# A minibinder interface with L-ectoine synthase

The target is L-ectoine synthase from Pseudomonadota.

Target sequence: MIVKNLEDVAGTKGEAHGNKWHSMRLLHAEDGMGVTLTDSILEEGFKMTLWQKNHLEACYCLEGEGTVEELDTGTVHEIRAGTLYAMNAYDRHRIHAKTRMRIVCTFVPALTGTETHDEDGSLSNS

Starting binder sequence: SEQALEVLLNSLRTIIHFNKNQLEDLLRRGEDGTVDKEEAREFFANFMADVKAVYEYYLKLEAQ

Co-folded model of the target and the binder:
Amino acid sequence: MIVKNLEDVAGTKGEAHGNKWHSMRLLHAEDGMGVTLTDSILEEGFKMTLWQKNHLEACYCLEGEGTVEELDTGTVHEIRAGTLYAMNAYDRHRIHAKTRMRIVCTFVPALTGTETHDEDGSLSNS
Amino acid sequence: SEQALEVLLNSLRTIIHFNKNQLEDLLRRGEDGTVDKEEAREFFANFMADVKAVYEYYLKLEAQ
Repeated sequence: MIVKNLEDVAGTKGEAHGNKWHSMRLLHAEDGMGVTLTDSILEEGFKMTLWQKNHLEACYCLEGEGTVEELDTGTVHEIRAGTLYAMNAYDRHRIHAKTRMRIVCTFVPALTGTETHDEDGSLSNS
Repeated sequence: SEQALEVLLNSLRTIIHFNKNQLEDLLRRGEDGTVDKEEAREFFANFMADVKAVYEYYLKLEAQ
């Protein structure tokens, strides 16, 4: 059984930051669940084009408002608390946080944290 | 500190992971002559902003 508190991720390898975002990884590949799970904050004005070619990603919005654009079609979907968006076809998409957003995301298969090594032949080697 | 370095390295790994496929696609479309210049500019501006934000956060942690 695995039990983790979000506050215990800070200062560990599960914490990551960038411009107007930070992420706390609660389930890692080595946890043996076959999924990576993150709890992330997107600050107001966060904007990024994302494309996961080797992982199916699903994101559930807990707080805030934003949009997701399907780049292949140009269709824009509104995101608010209770909205799920899932890239079930490895969809290239663009996220925009209109307000500060909190999202829980899953990745299948799990992110190893060593994708730049030989563990996943679908990513570049380190 | 060791914790600050670990956060820096994991942040950089995460930034690389988020951007790898988009970068590879931009490079491929540049070779095919199908890349959108605005898309490429925005990608690199955002990538630079990510790396800068990580470094600034690392310095903040080191100052504690």

All structures and binding outcomes here are computed predictions, not measurements.

## The middle of helix 1

The S11K substitution is predicted to leave affinity for the target about unchanged. Binder S11 rests against target A16 and H17 and hydrogen-bonds to the H17 backbone. Lysine bonds instead to the target's E15 backbone and H17 side chain. Binder V7 loses its packing while helix 2 gains contacts, so the changes may cancel. The starting design remains the parent sequence, the best so far, on which each new design is built.

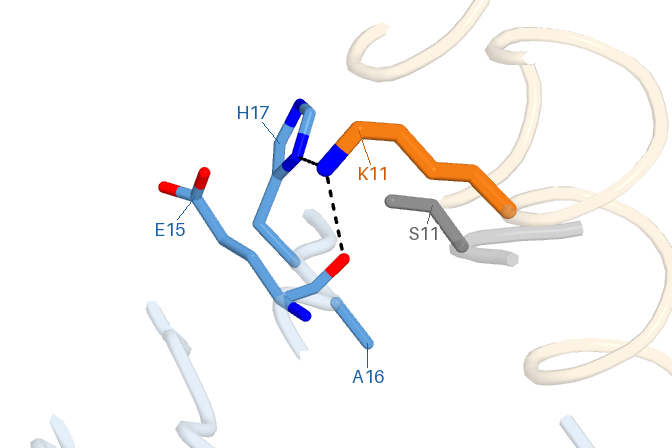
S11K beside target E15, A16 and H17, with the old side chain gray, the new one orange and target residues blue. In every panel, a dashed line is a polar contact in that particular model; only those that persist from model to model count as bonds in the text.

The N21D form of the binder is modelled to grip the target about as tightly as the parent sequence. Asparagine bonds to the backbone of target W51 and touches W51 and K53, whereas aspartate engages only K53, including its backbone. One backbone bond apparently stands in for another, and N21 stays.

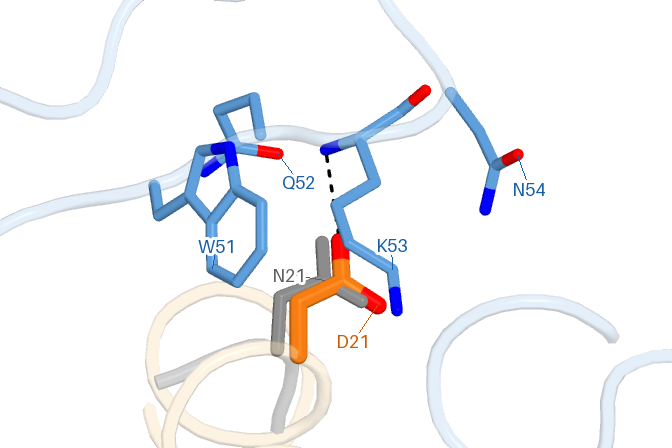
N21D near target W51, Q52, K53 and N54.

Variant I15Y has lower predicted affinity than the parent sequence. Binder I15 lies against target W21. The tyrosine design cannot be placed reliably on the target, so crowding by the larger ring is only a possible explanation.

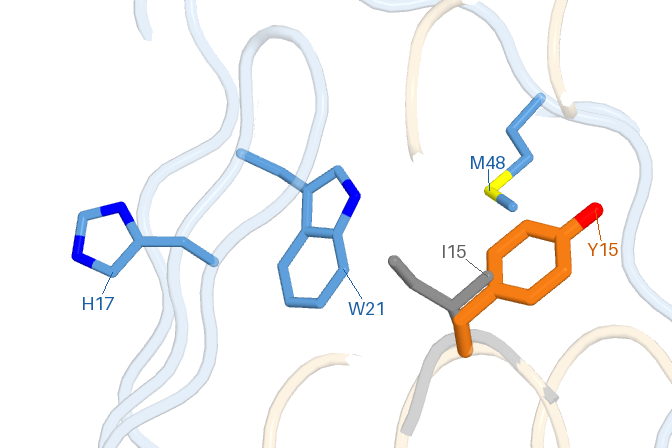
I15Y with target H17, W21 and M48.

The computed effect of H17F on binding is an improvement. The binder's histidine hydrogen-bonds to target Q52 and touches Q52 and L111. Phenylalanine gives up that side-chain bond, keeps both neighbours and also reaches target H55 and F107. This partly hydrophobic site seems to reward a nonpolar ring more than a polar one. H17F joins the parent sequence.

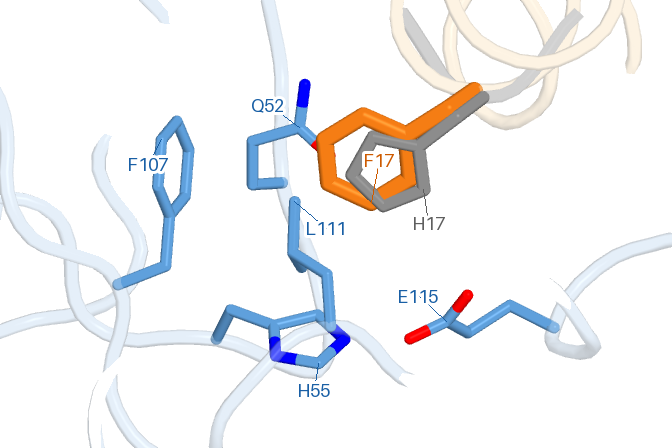
H17F among target Q52, H55, F107 and L111.

## Along target residues 11 to 21

The S11N substitution is predicted to compromise affinity. Asparagine keeps serine's contacts with target A16 and H17, but binder V7 separates from target G11 and E15, and binder N10 loses its bond to the target K13 backbone. The cost may lie with these neighbours: lysine also disturbs V7, but asparagine brings no compensating contacts.

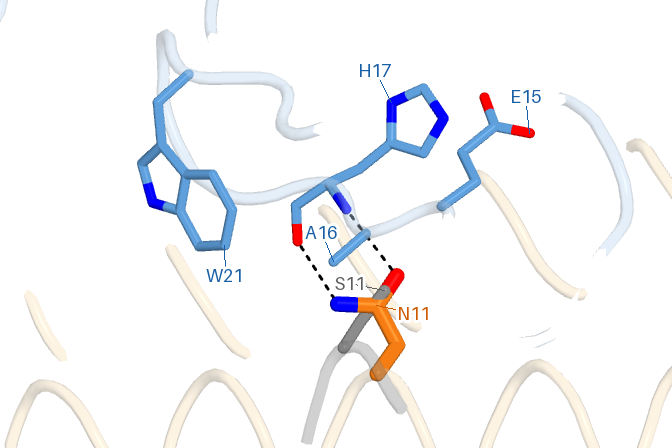
S11N with target E15, A16, H17 and W21.

The E6Y form is expected to hold the target less tightly. Binder E6, early in helix 1, only grazes target T12 and K13, and tyrosine finds no lasting partner. Losing a negative charge near that lysine may matter, though the contacts explain little.

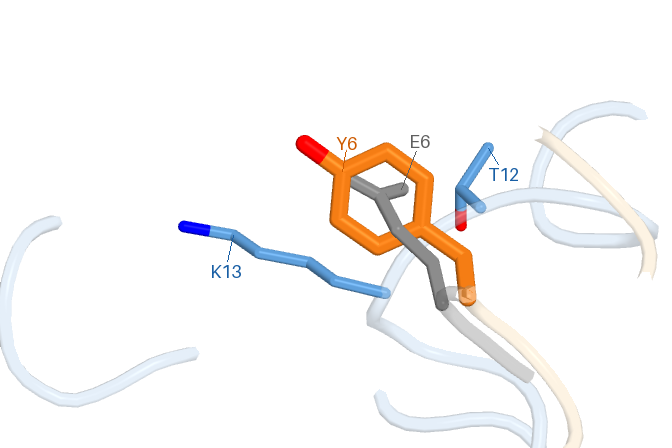
E6Y next to target T12 and K13.

For variant A49Q, predicted affinity is similar to that of the parent sequence. Binder A49, on helix 2, sits against target N19, and glutamine adds a hydrogen bond to the same residue. Such a bond may only repay the cost of displacing water and ordering a flexible side chain. Alanine is retained.

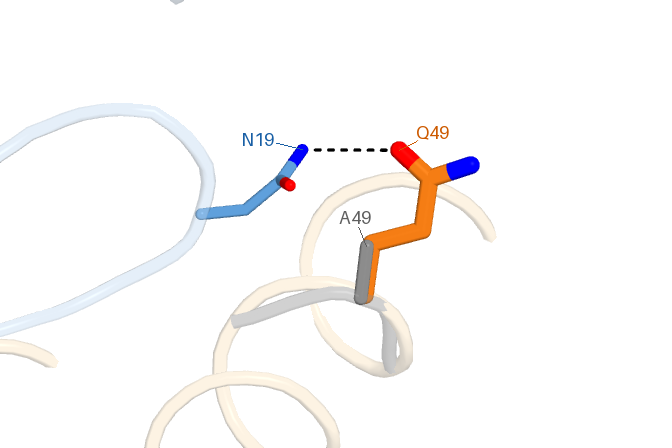
A49Q facing target N19.

The modelled effect of S11T+Q22V+F47L is stronger binding. Threonine preserves serine's contacts with target A16 and H17 and extends to W21. Binder Q22 hardly meets target T49 and R92, while valine settles against T49 and L50. Binder position 47 has no persistent target contact with either side chain.

Elsewhere, binder Y57 gains target H22, binder I15 loses its packing on target W21, and binder D25 loses its salt bridge to target R92. Added nonpolar packing plausibly outweighs these losses, but no single substitution can take the credit. All three enter the parent sequence.

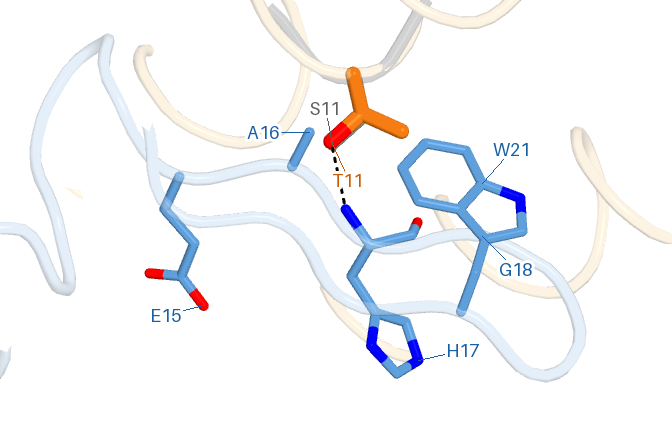
S11T alongside target A16, H17, G18 and W21.

## Polar and aromatic contacts across both helices

The F18N+N21L+D50T substitutions severely compromise predicted affinity. In the parent sequence, binder F18 nestles among target W21, M48 and L50, binder N21 bonds to the target W51 backbone, and binder D50 bonds to target W21 and the N19 backbone. The new design yields no trustworthy bound structure. It probably sacrifices both hydrophobic burial and hydrogen bonding, in unknown proportions.

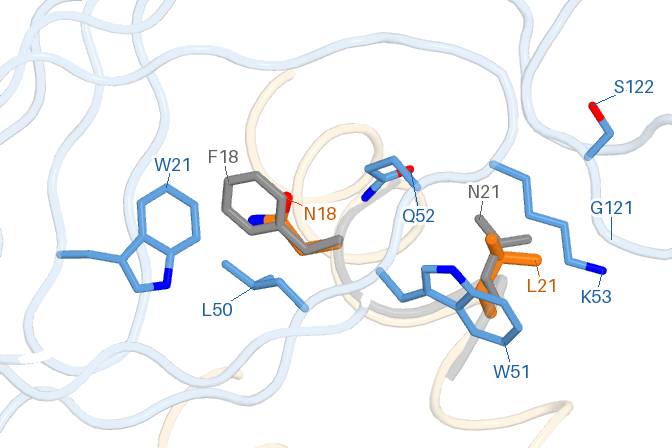
F18N and N21L with target W21, L50, W51 and K53.

The N21K+E42N+Y57M form is predicted to grip far less tightly. Lysine drops the backbone bond to target W51 and touches only K53, another positive residue. E42N removes the salt bridge to target R94. Methionine still meets target H17 but lacks tyrosine's hydrogen bond to E15 and its packing on E15 and H22. Any of these losses could contribute.

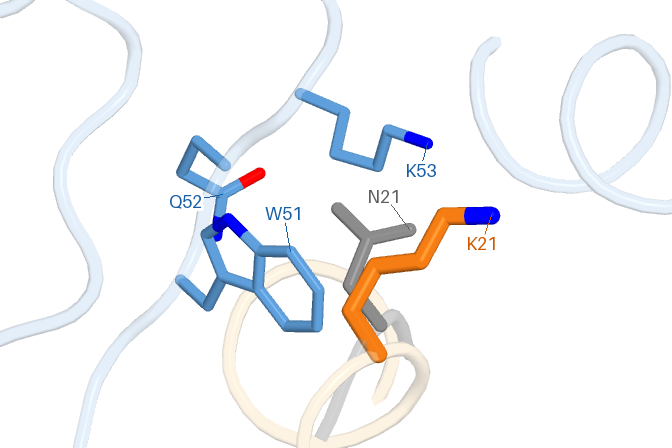
N21K beside target W51, Q52 and K53.

Variant N10Y+I15V+E39D shows much lower computed affinity than the parent sequence. Binder N10 bonds to the backbone of target K13 and E15. Tyrosine spreads over target residues 13 to 16 and bonds to R25, but forfeits those backbone bonds. Binder position 15 stays at the fringe of target W21, and the shorter D39 loses the salt bridge that E39 makes with target R92. Broader contact apparently fails to make up for well-placed polar interactions, although the substitutions are not separated.

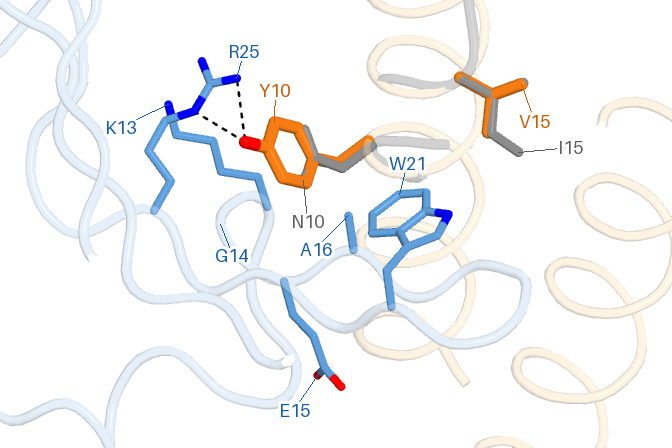
N10Y and I15V with target K13, E15, W21 and R25.

The expected effect of D50S+V54A+Y57H on binding is a large reduction. Serine keeps the bond to the target N19 backbone but loses the one to W21. Histidine keeps target E15 and H17 but no longer reaches H22. Binder position 54 merely brushes target H17 before and after. The smaller side chains may loosen helix 2 from the target, as binder A53 also parts from target N19.

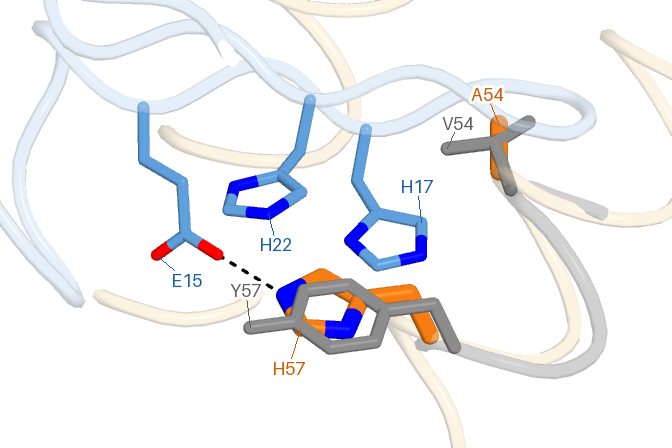
Y57H and V54A near target E15, H17 and H22.

## The margins of the interface

The N19I substitution is predicted to weaken affinity sharply. Binder N19 scarcely reaches target M48, and isoleucine makes no stable contact, so direct interactions do not explain the result. Binder F17 loses target H55 and binder Y57 loses target E15, while new polar contacts form elsewhere. This suggests a shift in how the helices sit.

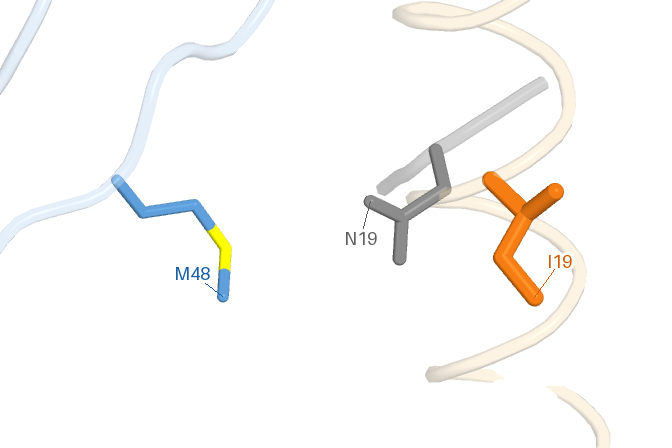
N19I close to target M48.

The V54A form is modelled to grip the target more tightly. Both valine and alanine only skim target H17. Farther away, binder E6 exchanges packing on target K13 for a bond to its backbone, but the contacts offer no clear cause for the gain. Since V54A helps alone, the earlier decline with D50S+V54A+Y57H probably stems from one or both of its companions. V54A is carried into the parent sequence.

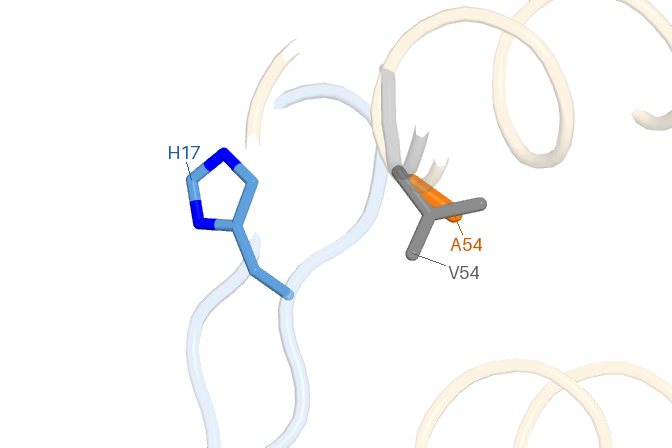
V54A opposite target H17.

Variant R29K is about level with the parent sequence in predicted affinity. Binder R29 has no regular partner on the target, and lysine lies near the similarly charged target R92. Any repulsion seems to cost little, and arginine stays.

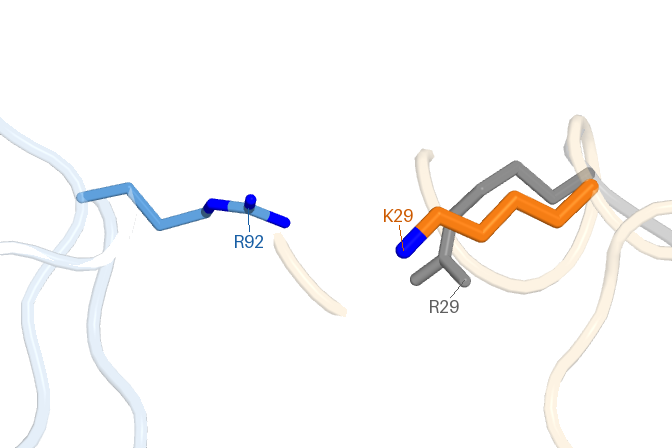
R29K with target R92.

The computed effect of V7N on binding is a steep reduction. Binder V7 fits against target G11 and E15. Asparagine trades this packing for a bond to the E15 backbone, while binder N10 loses its own bond there. Binder E6 and F17 also lose hydrogen bonds, to target K13 and Q52 respectively. The new amide may compete with N10 and unsettle the helix.

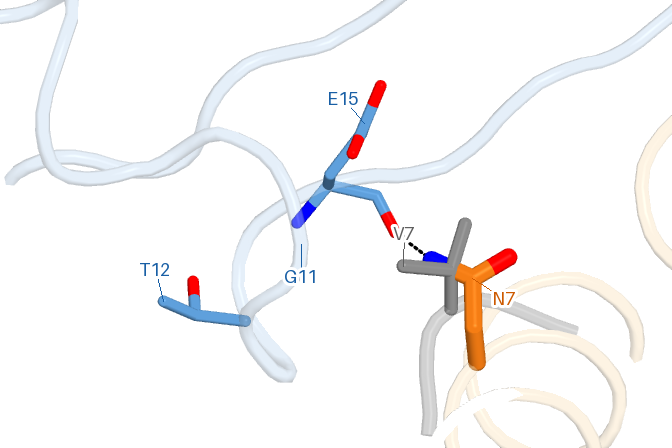
V7N beside target G11, T12 and E15.

## The whole interface

The best design of the series carries S11T+H17F+Q22V+F47L+V54A. It ranks far above the start in predicted binding, and its interface is modelled with confidence.

Final binder sequence: SEQALEVLLNTLRTIIFFNKNVLEDLLRRGEDGTVDKEEAREFFANLMADVKAAYEYYLKLEAQ

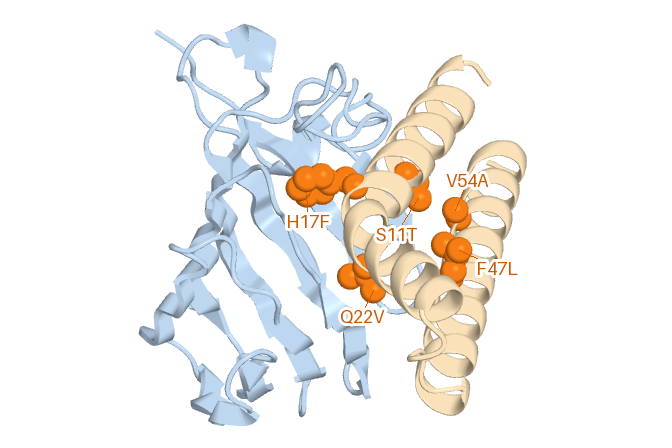
The whole final complex, with the target pale blue, the binder pale orange and side chains that differ from the start as orange spheres.

On helix 1, the predictions favor nonpolar side chains: V7 against target G11 and E15, F17 against target H55, F107 and L111, and F18 against target W21, M48 and L50. Compact, branched T11 and V22 also fit, though their support comes from a combined design. Between these contacts, the favored binder bonds to the target backbone through N10, T11 and N21, with aspartate tolerated at 21.

On helix 2, the predictions favor a small alanine at 54. They also favor keeping acidic E42 for target R94, D50 for target N19 and W21, and aromatic Y57 for target E15, H17 and H22. Like N10 and F18, these three are only replaced in combinations, so their individual weights are uncertain.

The predictions argue against tyrosine at binder positions 6 and 15, asparagine at 7 and 11, and isoleucine at 19. More broadly, they disfavor new contacts that come at the expense of existing packing and backbone hydrogen bonds.